The target is a glutaredoxin from Gammaproteobacteria.

Target sequence: MKVELFTLSWCPYCLRARALLDRYGVEYEDIPLDGDPDRRKAIQARSGRTTLPQLFVDGRHIGDCEEMLALDRSGRLHKILRPE

Starting binder sequence: SLSRRERRRKARLLARLMEQLMREEGFSEELVRVYLENIDGVSPENLTEGLREMLEAAEDRPAFVRALRRVLREHGELRRVAEEAFGRDIINQ

Folding the sequences together gives this model.
């Protein structure tokens, strides 16, 4: 399972998203896009979103910080990150 | 252009602005502390980018702007860096 979090290094919502993933104990790649508008535009195209962070699991777009929190509250994020 | 000392001062002011905004937006003190412990040596440009993303990603943008104005009333020394990050129009609406 490949977990990728696309971030801005110093955005508080990215910090919150990292803290959530850390609490799950899953391994993930924190991929900072600071000062890289081409890569940011590519992630916008893949996610349909203009903001960061954005979470991908096995190449599938999961959501931003608020969507991750909503999935966590409903128990659905656990199923995505720990399918067993 | 700015000296090394002036750039460091600007970065500290931007970091303090972010700290205050995180508290206004209900971030936990633990997350605020983690943020502050990890910003040493971060450029003013990267801190500004983070501030702009916070506004862009805010769920209730008008409430964020009201919180920003509260912070600037209490911390007048942050006004210049806030104007550079967000623009004078958003602050003075």

All structures and binding effects here are computed estimates that only experiments could confirm.

## Round 1

Q: Is the binder's E49→D variant predicted to bind more strongly than the parent sequence, the best design so far?

A: No, about equally. In helix 3, E49 rests against target L8, near the like-charged target D34. The shorter aspartate only grazes L8, suggesting that this contact matters little.

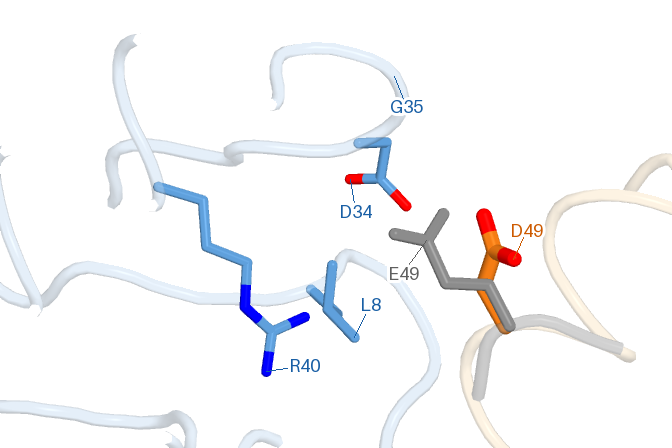
E49→D near target L8 and D34, with the old side chain gray, the new one orange and target residues blue. The close-ups each come from a single predicted structure, whose polar contacts are dashed; some don't hold up in repeat predictions, and the text doesn't count them.

## Round 2

Q: What happens to predicted binding in the N46→F variant?

A: It likely stays put. The helix 3 asparagine only brushes target W10 and D34. Phenylalanine lies against both, but the added contact brings no clear benefit.

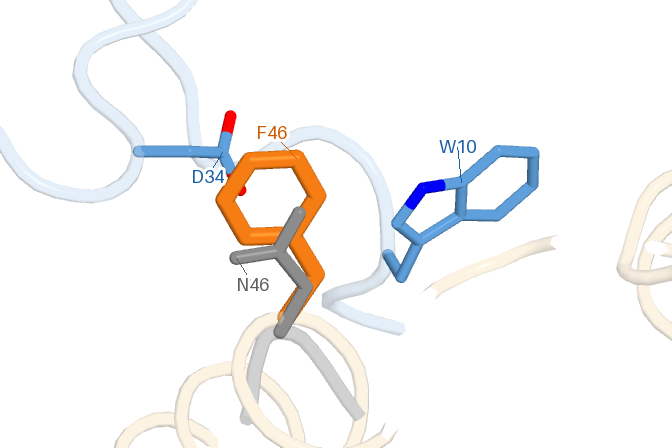
N46→F beside target W10 and D34.

## Round 3

Q: Is F27→N a neutral change for predicted binding?

A: No, it's detrimental. From a loop, F27 covers target P12, Y13 and R16. The variant cannot be placed reliably, but a small amide presumably makes a poor substitute for a ring against proline and tyrosine.

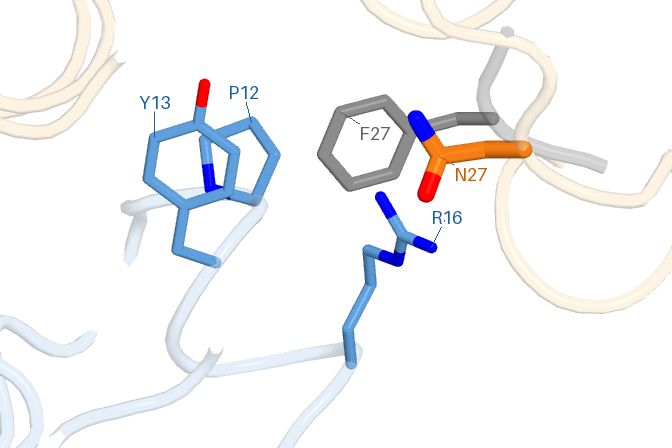
F27→N with target P12, Y13 and R16.

## Round 4

Q: Would E56→Q be a predicted gain or loss for binding?

A: Neither one. This loop glutamate skims target T51, and glutamine skims target R40, T50 and T51. Binder Y35 also meets target L15. The charge at this peripheral site seems dispensable.

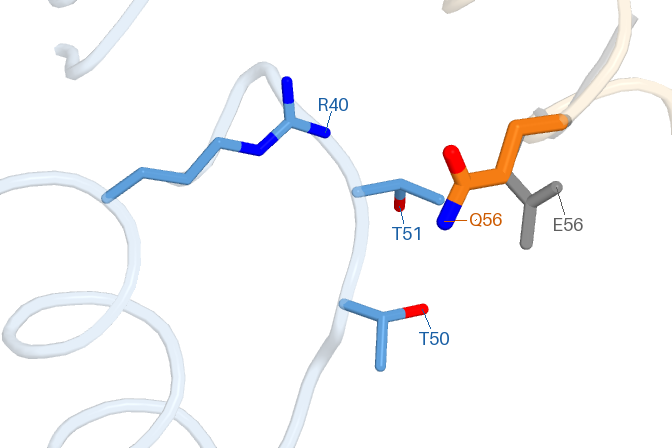
E56→Q near target R40, T50 and T51.

## Round 5

Q: How is M18→W/F27→Y/N46→Y predicted to fare against the parent sequence?

A: Far worse. Originally, helix 1's M18 and the loop's F27 both touch target P12, while N46 grazes target W10 and D34. Larger side chains may crowd the interface, but with no dependable pose and three mutations together, none can be singled out.

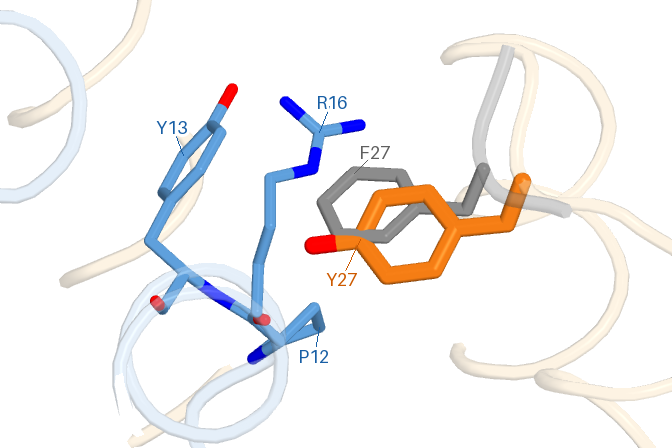
F27→Y with target P12, Y13 and R16, the variant overlaid on the earlier pose.

## Round 6

Q: Is the E53→R variant predicted to be a stronger binder than the parent sequence?

A: No, weaker. In helix 3, E53 contacts target L8, C11 and T51, forms a salt bridge with target R40 and hydrogen-bonds to the target's L52 backbone. The variant's placement is uncertain, but arginine could plausibly be repelled by R40.

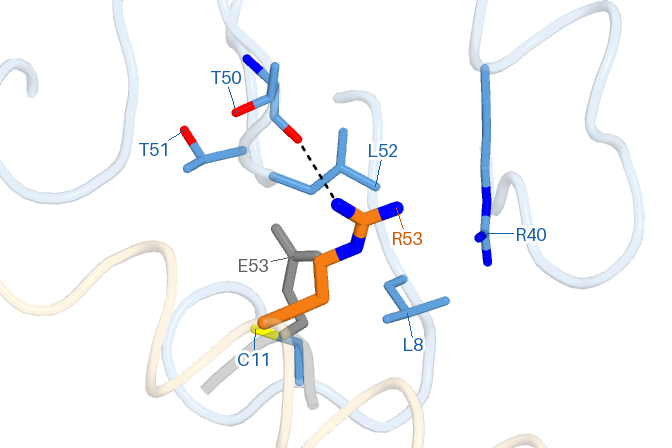
E53→R among target L8, C11, R40, T51 and L52.

## Round 7

Q: What does F27→Q do to predicted binding?

A: It likely goes down, and no trustworthy pose emerges. Glutamine is longer than asparagine, yet it too lacks the broad nonpolar face that phenylalanine offers target P12, Y13 and R16.

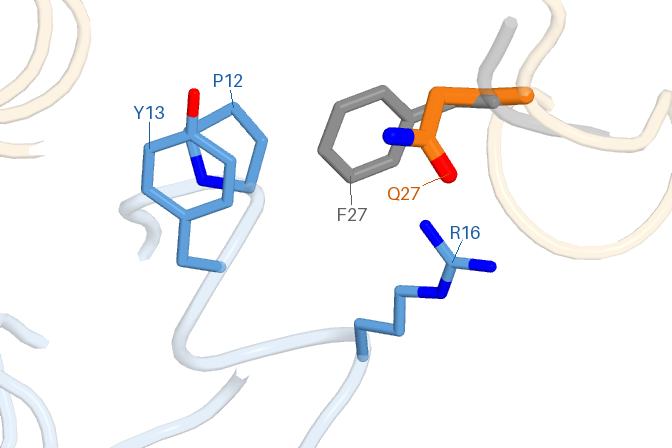
F27→Q with target P12, Y13 and R16.

## Round 8

Q: Is M22→T expected to be neutral for binding?

A: No, it's strongly detrimental. M22 reaches from helix 1 to target P12. The variant has no reliable pose; short, branched threonine may fail to span that gap and also suits a helix less well.

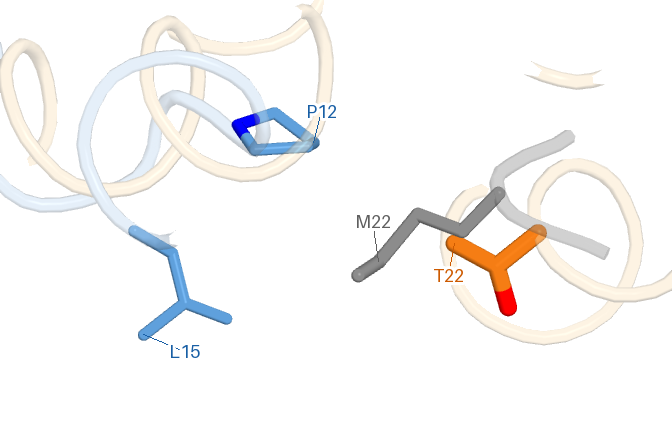
M22→T near target P12 and L15, the variant overlaid on the earlier pose.

## Round 9

Q: Would F27→V be a gain or a loss for predicted binding?

A: A large loss, with the binder's position unresolved. Valine keeps the site nonpolar but is probably too small to cover target P12, Y13 and R16.

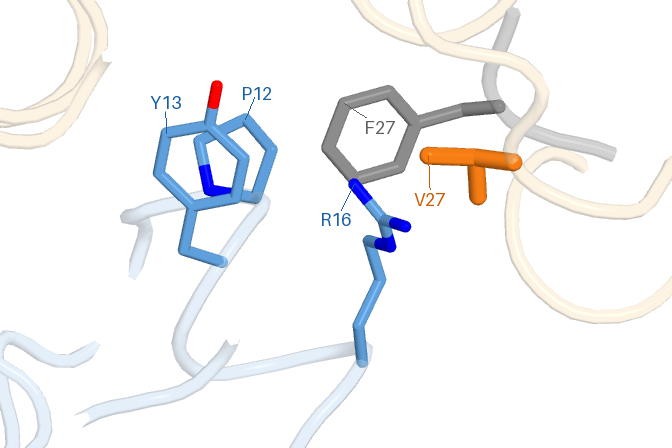
F27→V with target P12, Y13 and R16.

## Round 10

Q: How does D40→R compare with the parent sequence in predicted binding?

A: It fares better and becomes the parent sequence. Neither side chain at this loop position steadily touches the target, so the effect is presumably indirect. Binder E25 gains a hydrogen bond to target Y13, binder Y35 gains one to the target's W10 backbone, and binder V34 meets target L15. Binder N38, E49 and E53 lose their packing against target W10, L8 and T51, respectively.

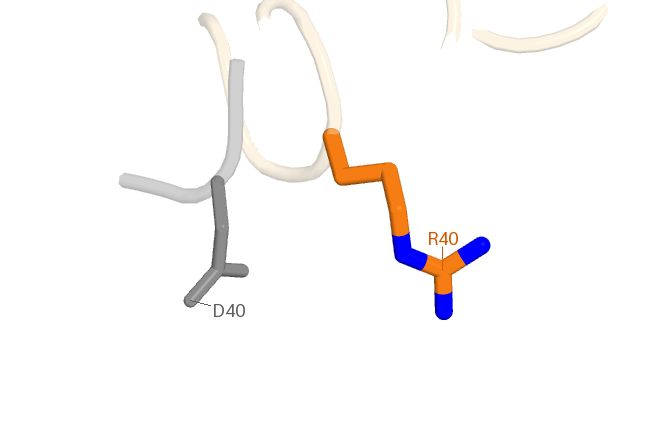
D40→R, with no target residue close enough to draw.

## Round 11

Q: Is the F27→L variant predicted to bind more strongly than the parent sequence?

A: No, much more weakly, and its pose is uncertain. Even a sizeable aliphatic side chain falls short, suggesting that target P12, Y13 and R16 favor a flat aromatic ring.

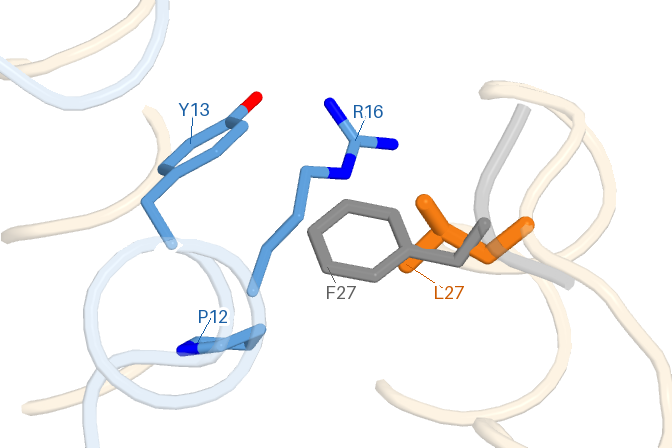
F27→L with target P12, Y13 and R16, the variant overlaid on the earlier pose.

## Round 12

Q: What happens to predicted binding with E56→L?

A: It likely stays put. Leucine, like glutamate, makes only glancing contact with target T51, so its nonpolar surface probably finds little to cover.

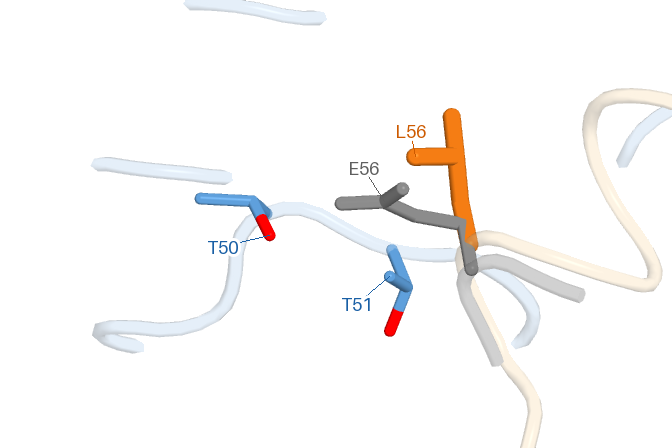
E56→L near target T50 and T51.

## Round 13

Q: Is L13→M/V42→F/N46→E neutral for predicted binding?

A: No, it's very detrimental. Binder position 13, in helix 1, has no lasting target contact either way. In its loop, F42 keeps valine's contact with target W10 and adds target S9. N46 rests on W10 in the parent sequence, whereas E46 hardly reaches it. Binder E49 gains W10, and binder E53 loses target C11. Disturbed packing around W10 may contribute, but no mutation is isolated.

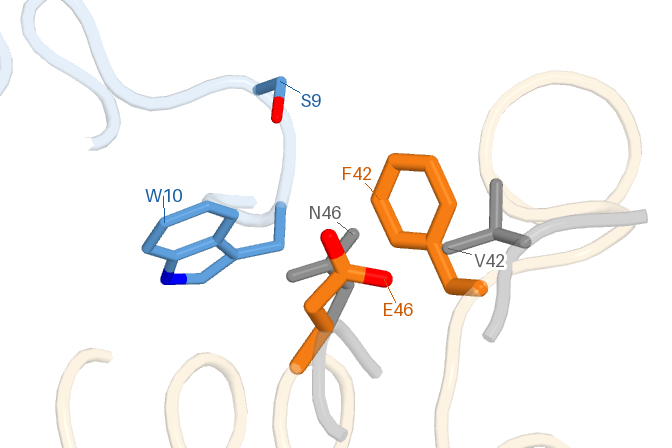
V42→F/N46→E beside target S9 and W10.

## Round 14

Q: Would E53→M be a predicted gain or loss for binding?

A: A gain, and it is carried forward. Methionine gives up the salt bridge to target R40 and the hydrogen bond to the target's L52 backbone, but keeps target L8 and C11 and regains target T51. Binder E49 now pairs with target R40, and both it and the binder's N46 backbone hydrogen-bond to target W10. Binder L31 loses target L15 and R16. A flexible nonpolar chain seems to suit this site, without the positive charge that arginine brings.

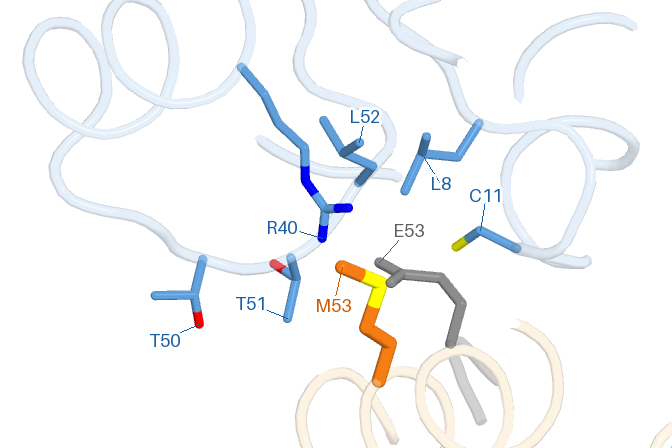
E53→M among target L8, C11, R40, T51 and L52.

## Round 15

Q: How does E19→A/N38→R/A58→P fare in predicted binding?

A: It fares better, so all three mutations join the parent sequence. Position 19, in helix 1, has no steady target contact before or after, and the loop's P58 loses alanine's faint touch on target Y13. In helix 2, N38 grazes target S9 and L15, while R38 sits near the like-charged target R18. These contacts do not explain the gain.

The pose also shifts: binder L31 recovers target L15 and R16, and binder L47 settles on target W10 as binder N46 and E49 lose their hydrogen bonds to it and N46 its packing. That repacking may help, though no single mutation can be credited.

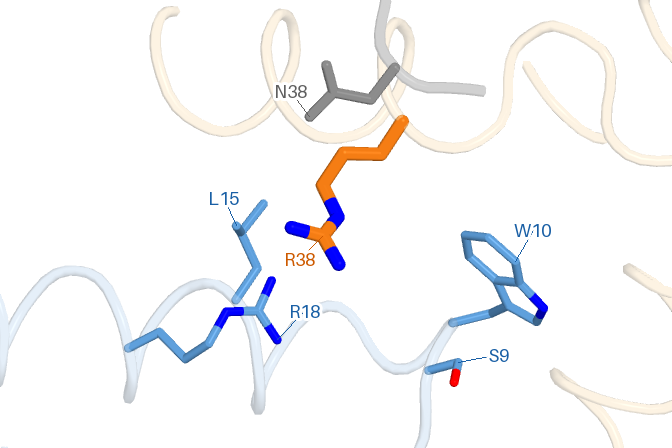
N38→R near target S9, W10, L15 and R18, the old binder overlaid on the new pose.

## Round 16

Q: Is V34→E/R38→K/R61→Y predicted to be a stronger binder than the parent sequence?

A: No, far weaker. In helix 2, E34 keeps valine's contact with target L15 but puts a charge beside it, and K38 adds target W10 while staying near target R18. Like arginine, the loop's Y61 lies against target Y13 and T51 and hydrogen-bonds to the target's L52 backbone. Binder M53 loses target D34, and binder M54 loses target P12. This round alone cannot apportion the loss.

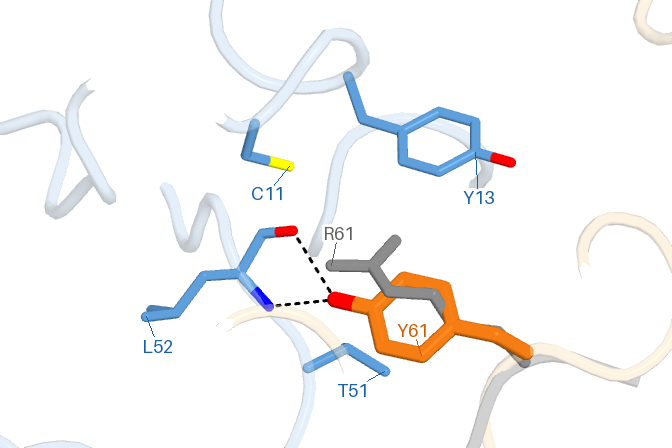
R61→Y with target C11, Y13, T51 and L52.

## Round 17

Q: What happens to predicted binding with R61→Y alone?

A: It likely drops sharply, so this mutation could account for the previous loss. Tyrosine keeps arginine's partners, which leaves the local contacts uninformative. Binder M53 gains packing on target R40, but binder V42, M53 and M54 lose target W10, D34 and P12, respectively. The rigid ring may unsettle the wider fit.

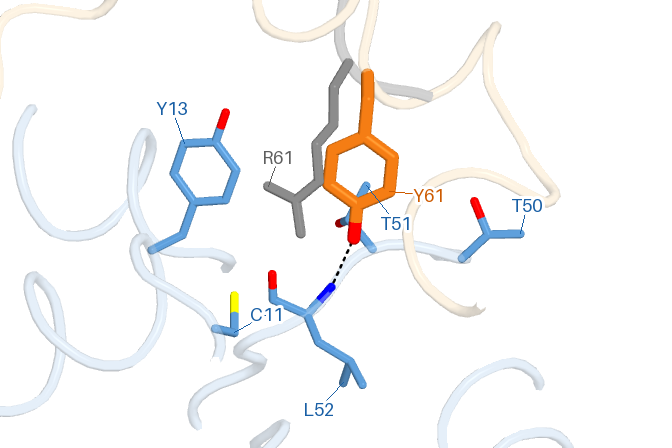
R61→Y with target Y13, T50, T51 and L52.

## Round 18

Q: Is R61→K a neutral change for predicted binding?

A: No, it's highly detrimental. Lysine keeps the charge but holds none of arginine's target contacts, and the pose moves. Binder L47 and L51 leave target W10 and binder L31 leaves target R16, while binder N46 and A57 gain target W10 and Y13, respectively. Arginine's flat, hydrogen-bonding tip on a flexible chain probably provides a fit that neither lysine nor tyrosine matches.

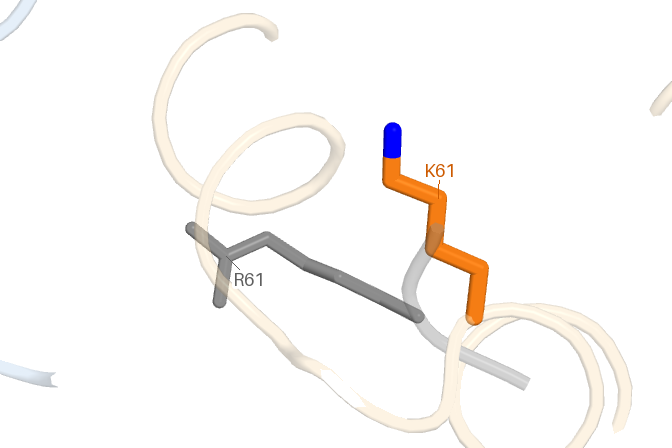
R61→K, the old binder overlaid on the new pose, with no target residue close enough to draw.

## What the target favors

The best design carries E19→A/N38→R/D40→R/E53→M/A58→P. It is predicted to bind far better than the starting design, with a confidently modelled interface.

Final binder sequence: SLSRRERRRKARLLARLMAQLMREEGFSEELVRVYLERIRGVSPENLTEGLRMMLEAPEDRPAFVRALRRVLREHGELRRVAEEAFGRDIINQ

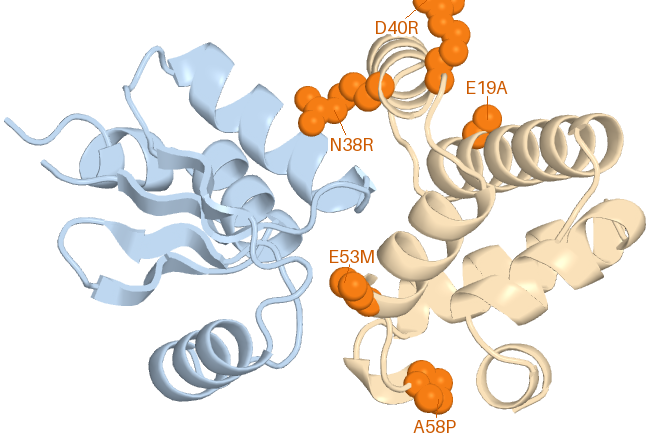
The final complex, with the target pale blue, the binder pale orange and side chains that differ from the start as orange spheres.

The predictions favor nonpolar cover for target W10, P12, Y13 and L15. Binder M18, M22, F27 and M54 surround P12, while binder Y35, I39, V42, L47 and L51 gather on W10. Binder L31 and V34 cover L15, and binder F64 rests on Y13. Hydrogen bonds from binder E25, Y35, D60 and R61 to target Y13, W10, T50 and L52, respectively, supplement this packing.

The clearest predicted preferences on the binder are phenylalanine at 27, methionine at 22 and 53, and arginine at 61. Arginine at 40 also helps, apparently indirectly, while positions 46, 49 and 56 tolerate the single mutations tried. The predictions argue against polar or aliphatic replacements at 27, a short branched residue at 22, a positive charge at 53, and lysine or tyrosine at 61.